# Substitutions in a nanobody against YwnA

The surface that this nanobody covered on YwnA, a putative bacterial HTH-type transcriptional regulator, was mostly helical, with exposed hydrophobic side chains among acidic and basic ones. Every structure was a model, and whether a substitution helped, hurt or preserved binding was decided by computation, not measurement.

Target sequence: MKTNSRFAFAVHILTMLAISDSKRMPSDFIAESAKTNPVIIRRVMLLLEKAGLITSQTGARGGAMLICKPKDITLLDVYNAVENVSIFSLHPNMPNPKCPVGKNIQNLLSDVFIKAELAMKEVLEAATIEQIKLAITKKT

Starting nanobody: QVQLVESGGGLVRTGGSLRLSCAASGSISSIAIAKWYRQAPGLQREWIATIFRDNSQYYASSVEGRFTGSRENEETVYLYLNNLEPEDTAVYYCEVRLRGSLESYWGQGTQVTVSS

The predicted pose of the binder on its target:
Amino acid sequence: MKTNSRFAFAVHILTMLAISDSKRMPSDFIAESAKTNPVIIRRVMLLLEKAGLITSQTGARGGAMLICKPKDITLLDVYNAVENVSIFSLHPNMPNPKCPVGKNIQNLLSDVFIKAELAMKEVLEAATIEQIKLAITKKT
Amino acid sequence: QVQLVESGGGLVRTGGSLRLSCAASGSISSIAIAKWYRQAPGLQREWIATIFRDNSQYYASSVEGRFTGSRENEETVYLYLNNLEPEDTAVYYCEVRLRGSLESYWGQGTQVTVSS
Repeated sequence: MKTNSRFAFAVHILTMLAISDSKRMPSDFIAESAKTNPVIIRRVMLLLEKAGLITSQTGARGGAMLICKPKDITLLDVYNAVENVSIFSLHPNMPNPKCPVGKNIQNLLSDVFIKAELAMKEVLEAATIEQIKLAITKKT
Repeated sequence: QVQLVESGGGLVRTGGSLRLSCAASGSISSIAIAKWYRQAPGLQREWIATIFRDNSQYYASSVEGRFTGSRENEETVYLYLNNLEPEDTAVYYCEVRLRGSLESYWGQGTQVTVSS
């Protein structure tokens, strides 16, 4: 499964829960909004619950709700809840130190990879579930 | 309004250690990202470290292994400078972003001087 799909579903789930204003929302209802299988929604909800962002309850009056206020949930929090691998990695082989490329390439690439990862994470930290909710719900 | 206070600079001999602190006050939210920079005389400001709210940390290769960040709490971040060399002499700056904000706040800097 593509890793970016989990993140998008997670934000979709949390935004719906933020709009429901602390009322529990069943996974089937969320799945209908996202036009996906409820099993996929429940898998992502499990990750979000493990991360302490939502709580869920089974049964006829069950469903999920936020544990945190939407303003306190950044998109970086969500990314970390559902993704756990670096975007980039060095190749696994030990480069030839007698070659100028082999001697130096891993340090140079590592610096570039760090900068790219920082840029992505800084953007995600600047956005909250509250901001997404407000952008969706119209204001007078 | 957010106020930043940097402290912990000073004069130290080669091989010595210092702890810099960056504390925000007057905020209604916590520090989401703390970034450390330094500027040696006659040089451009250099990024050296970034510490996120979840305590994930990134370092420039020039300081990796010698400098370590940590969070004291939601308003205070430290940078531990170990095995200092004369080349580390610079004014050290903290840049802070609060949760859910694109705005940056800067301190005035703290001087670190490493003698031979």

Numbering is sequential along each chain, not by an antibody scheme. Substitutions are always in the nanobody, and each candidate was built on the current lead, initially the starting design.

## I33S and Y59F

I33 in CDR1 lay against target E122 and E125, while Y59 in CDR2 only grazed target I114. With I33S and Y59F together, the predicted result was a loss of binding relative to the current lead. The candidate could not be placed reliably. Serine may have offered too little packing surface, but the substitutions were not separated.

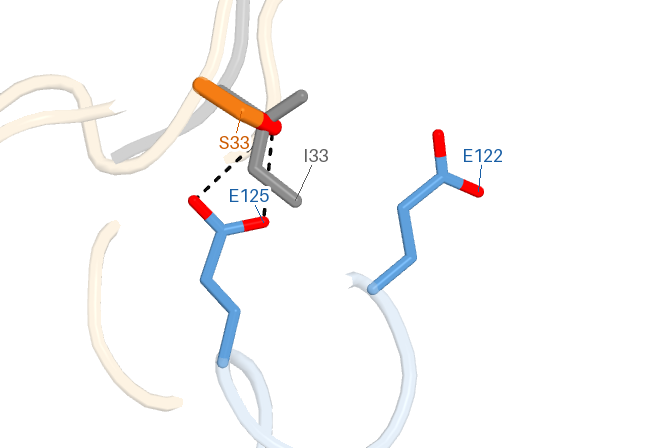
I33S beside target E122 and E125, with the old side chain gray, the new one orange and target residues blue. Only one of the repeated predictions is pictured each time, with dashes for its possible hydrogen bonds; only those that persist from model to model count as bonds in the text.

## Y58N

Y58 in CDR2 covered target I114 and L118 and hydrogen-bonded to K121. Binding of the Y58N variant was computed to be far weaker than the current lead's. Its position was uncertain. Asparagine probably lacked both the hydrophobic face and the reach of tyrosine.

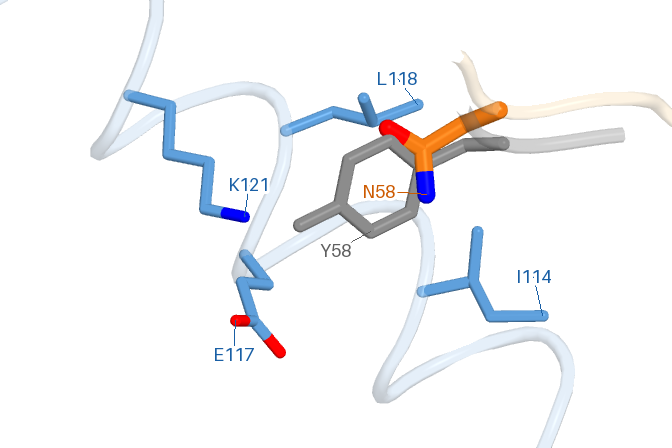
Y58N with target I114, E117, L118 and K121.

## I28D

I28 in CDR1 made no consistent contact with the target. The modelled outcome for I28D was a likely tighter binder, which became the current lead. Aspartate also stayed clear, but new hydrogen bonds joined nanobody R53 to target T74 and the backbone of nanobody G100 to that of target E125. The effect was presumably indirect, perhaps through loop shape.

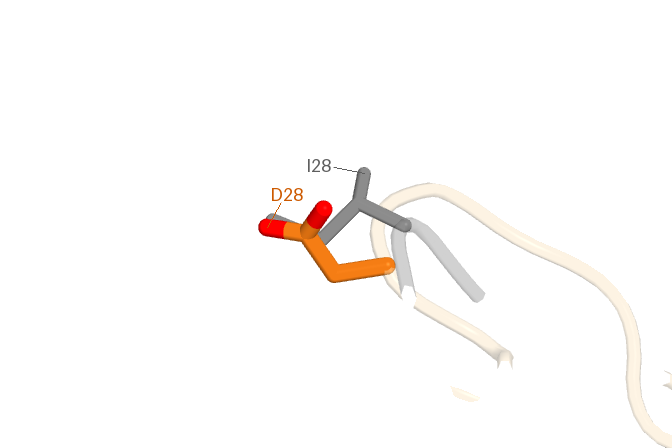
I28D, with no target residue close enough to draw.

## F52K and D54Q

In CDR2, F52 nestled among target L76, L118, K121 and E122, and D54 hydrogen-bonded to target N80. For F52K with D54Q, the prediction was a large loss against the current lead. No dependable complex emerged. A charged lysine plausibly suited the leucines poorly, though D54Q may have contributed.

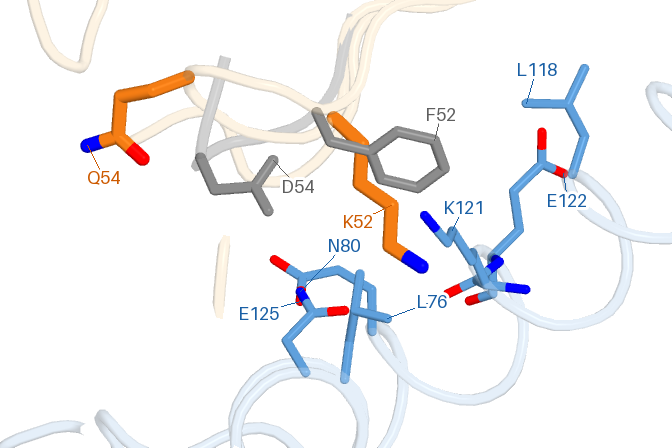
F52K and D54Q laid onto the earlier pose, near target L76, N80, L118, K121 and E122.

## R99Y

R99 in CDR3 rested against target D72 and T74, forming a salt bridge with D72 and a hydrogen bond to its backbone. The R99Y variant's predicted binding was much weaker than the current lead's. Tyrosine kept the packing and backbone bond but not the salt bridge, suggesting that charge mattered. Nanobody W47 and S61 gained contacts, while D54 lost target N80 and Y58 lost I114 and E117.

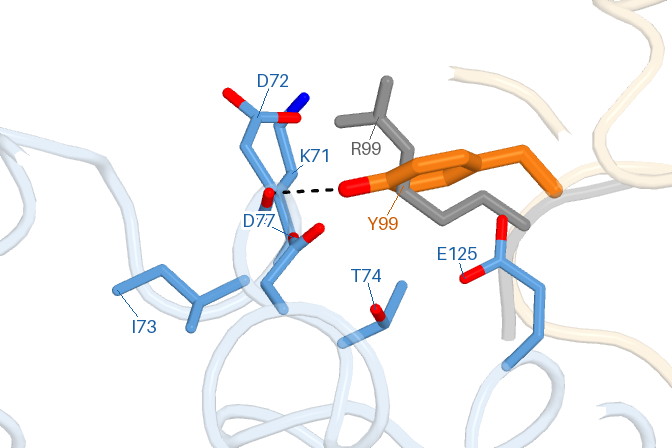
R99Y with target D72, T74 and neighbouring residues.

## R53N and R99D

R53 in CDR2 formed salt bridges with target D77 and E125 and hydrogen-bonded to T74, while R99 paired with target D72. Combining R53N and R99D gave a binder modelled as far looser than the current lead. Its placement was unresolved. Removing both positive charges and adding a negative one probably clashed with this acidic patch.

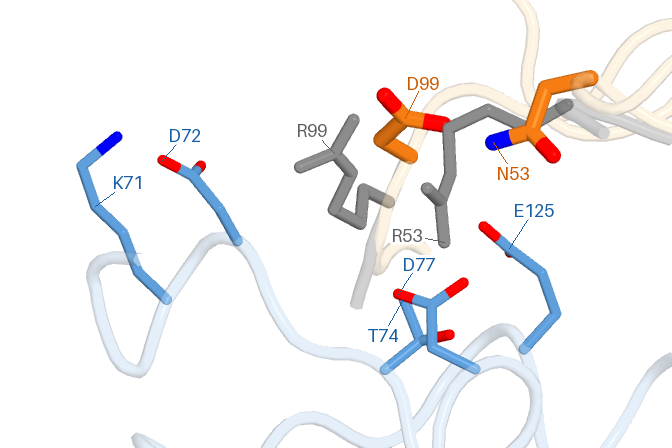
R53N and R99D with target D72, T74, D77 and E125.

## T50M and G100L

T50 in CDR2 touched target L118, and the backbone of G100 in CDR3 hydrogen-bonded to target E125 and Q131. For T50M with G100L, the computed result was a steep loss relative to the current lead. The model settled on no trustworthy arrangement. Either larger side chain could have crowded the interface.

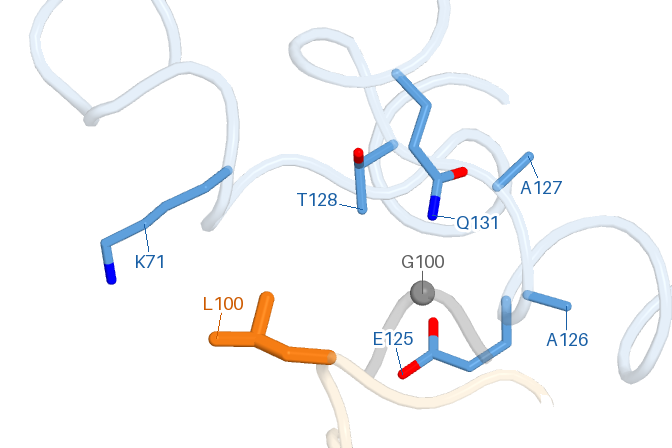
G100L laid onto the earlier pose, near target E125, A126 and Q131.

## N55G and L102A

N55 in CDR2 had no lasting target contact, and L102 in CDR3 leaned on target A126. The candidate carrying N55G and L102A was predicted to bind more strongly than the current lead and replaced it. G55 remained free of the target, and A102 only brushed A126. The contacts did not explain the gain, and neither substitution could be credited alone.

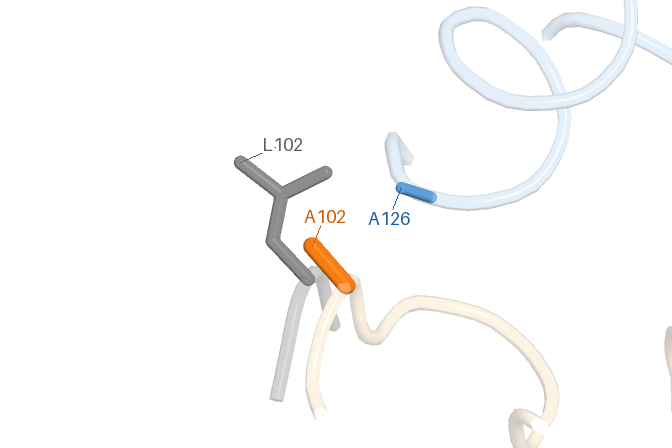
L102A beside target A126.

## T50I and F52N

T50 and F52 both met target L118, with F52 also reaching L76, K121 and E122. The expected outcome for T50I with F52N was a much looser binder than the current lead. It had no reliable orientation. Losing the aromatic ring was one plausible cause, and altering the fit at position 50 was another.

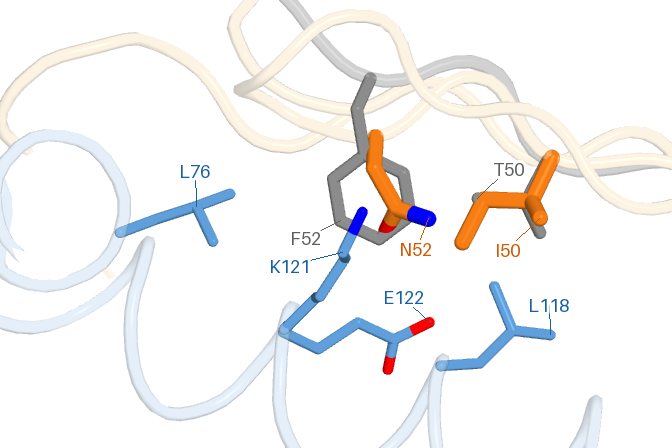
T50I and F52N laid onto the earlier pose, with target L76, L118, K121 and E122.

## G100V and S101M

G100 made its backbone bonds to target E125 and Q131, while S101 skimmed target E125 and A126. G100V with S101M produced a large predicted loss against the current lead. Neither new residue held a contact. Nanobody R97 also lost its salt bridge to target E122, and R99 its packing against D72 and T74, suggesting that CDR3 had shifted.

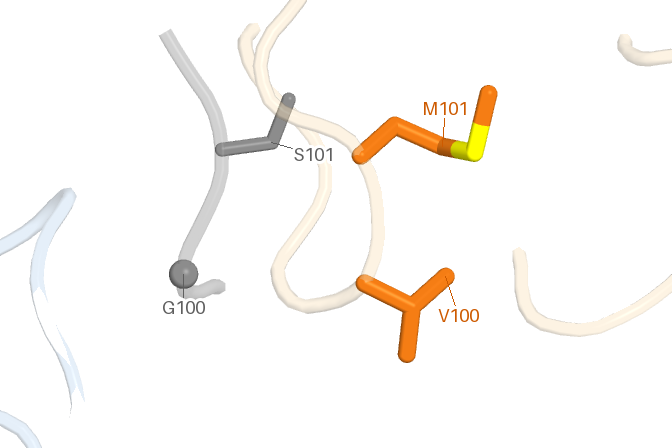
G100V and S101M, with the old binder laid onto the new pose and no target residue close enough to draw.

## S56D and Y58W

S56 in CDR2 lightly touched target K121. Y58 spanned target I114, E117, L118 and K121, hydrogen-bonding to the charged pair. With S56D and Y58W, computed binding was far weaker than the current lead's. The complex was poorly defined. Tryptophan was bulkier and lacked tyrosine's hydroxyl, which may have mattered, although S56D was not tested alone.

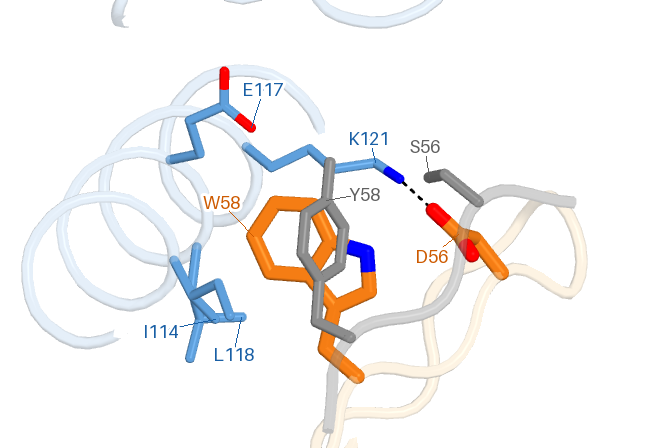
S56D and Y58W with target I114, E117, L118 and K121.

## R99A

R99 still tied CDR3 to target D72 and T74. R99A was modelled as a much looser binder than the current lead. Alanine merely grazed target E125, and nanobody R53 lost its hydrogen bond to target T74. Together with R99Y, this suggested that the site needed positive charge as well as reach.

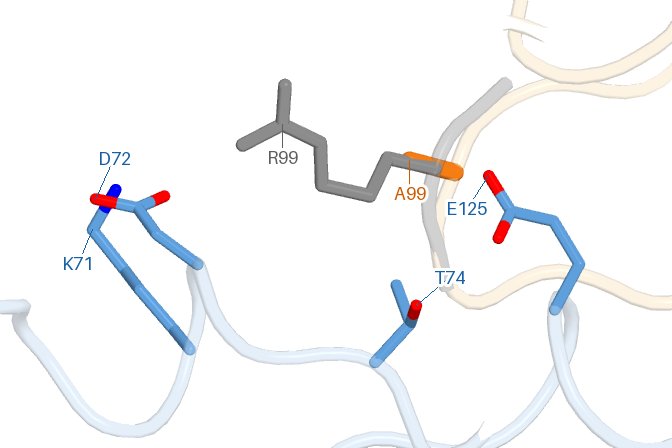
R99A with target K71, D72, T74 and E125.

## G100A

G100 engaged target E125 and Q131 through its backbone alone. For G100A, the predicted result was a heavy loss relative to the current lead. Alanine kept no stable contact, nanobody R97 lost its salt bridge to target E122, and R99 came away from T74. Even a methyl group seemed disruptive, perhaps through crowding or because the loop needed a conformation favored by glycine.

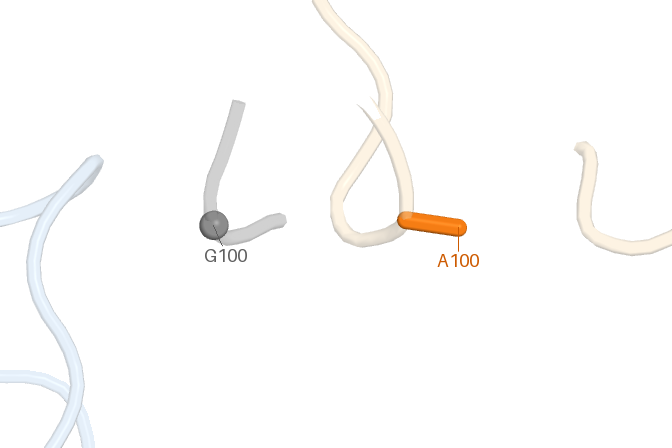
G100A, with the old binder laid onto the new pose and no target residue close enough to draw.

## Y58G

Y58 provided both packing and hydrogen bonds between target I114 and K121. The Y58G variant's modelled binding was much weaker than the current lead's. Glycine made only glancing contact with target I114 and L118. Nanobody W47, F52 and S61 gained contacts while R53, R97 and R99 lost some, as though the binder had shifted without the ring's support.

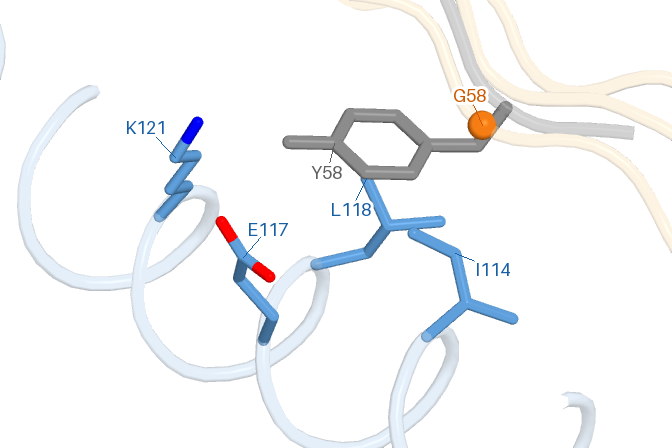
Y58G with target I114, E117, L118 and K121.

## T50I

T50 sat against target L118. On its own, T50I gave a binder predicted to be far looser than the current lead. Isoleucine still met L118, but nanobody Y58 lost its packing against target K121, and R97 and R99 lost their salt bridges. The extra bulk may have wedged the surfaces apart. This substitution could therefore have accounted for the earlier loss with F52N.

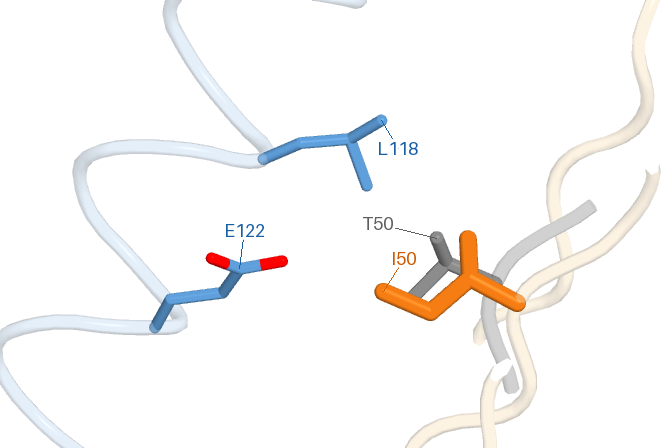
T50I with target L118 and E122.

## A32G

A32 in CDR1 rested on target E125. The computed result for A32G was a gain in binding, making it the current lead. Glycine had only faint contact with E125, and nanobody F52 no longer packed against target L76. These reduced contacts did not explain the improvement, although a more flexible CDR1 might have contributed.

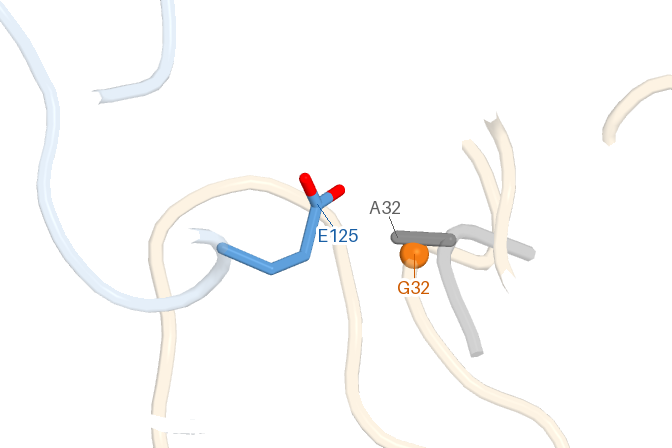
A32G beside target E125.

## G32D and F52L

G32 lay just within reach of target E125, and F52 contacted target L118, K121 and E122. With G32D and F52L, predicted binding was far weaker than the current lead's. No convincing placement was found. Aspartate may have repelled E125, or leucine may have filled the ring's space poorly.

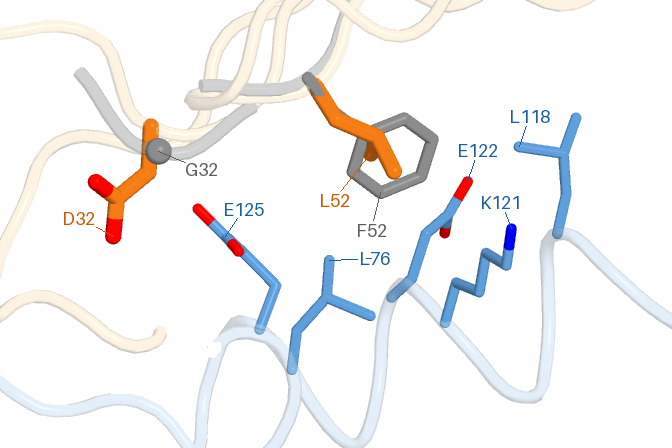
G32D and F52L with target L76, L118, K121, E122 and E125.

## S56F and G100F

S56 sat at the margin of target K121, and G100 retained its backbone bonds to target E125 and Q131. S56F with G100F was expected to bind much more loosely than the current lead. Its geometry remained uncertain. The loss was consistent with the other replacements of G100, though S56F may have added to it.

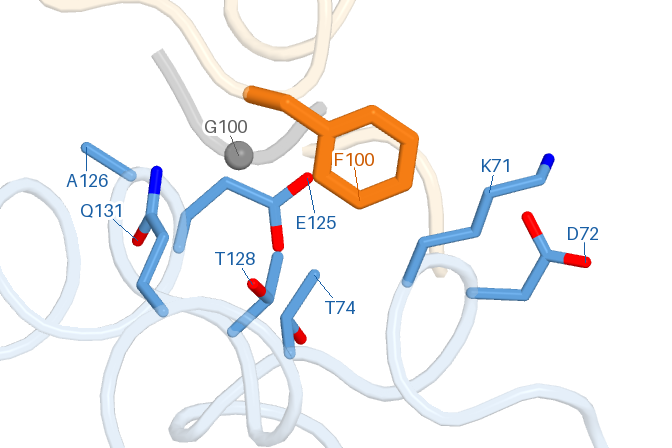
G100F with target E125, A126, Q131 and neighbouring residues.

## The final design

The best design carried I28D, A32G, N55G and L102A. It was predicted to bind far better than the starting nanobody, with a confidently modelled interface.

Final sequence: QVQLVESGGGLVRTGGSLRLSCAASGSDSSIGIAKWYRQAPGLQREWIATIFRDGSQYYASSVEGRFTGSRENEETVYLYLNNLEPEDTAVYYCEVRLRGSAESYWGQGTQVTVSS

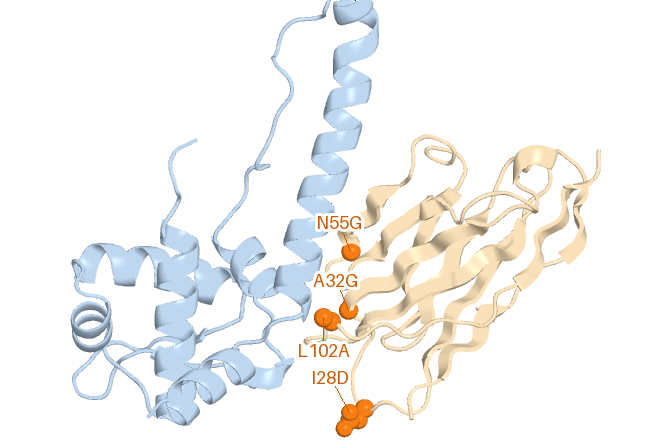
The final complex, with the target pale blue, the binder pale orange and side chains that differ from the start as orange spheres.

## What the target wants from a binder

The predictions favored covering target L118 with nanobody W47, a compact T50 and the rings of F52 and Y58, with that tyrosine also hydrogen-bonding to target E117 and K121. Around this core, they favored positive side chains facing the target's acids: K35 and R97 at E122, R53 at D77 and E125, and R99 at D72. Nanobody I33 added packing, D54 bonded to target N80, and glycine at 100 brought the backbone to target E125 and Q131.

Single substitutions gave the firmest warnings: avoid shrinking Y58, neutralizing R99, enlarging T50 or adding a side chain at G100. Support for I33, F52, R53 and D54 came from contacts and paired substitutions, while W47, K35 and R97 were never varied. The predicted gains came from smaller or more polar residues at the edge of the interface or outside it, with the core left intact.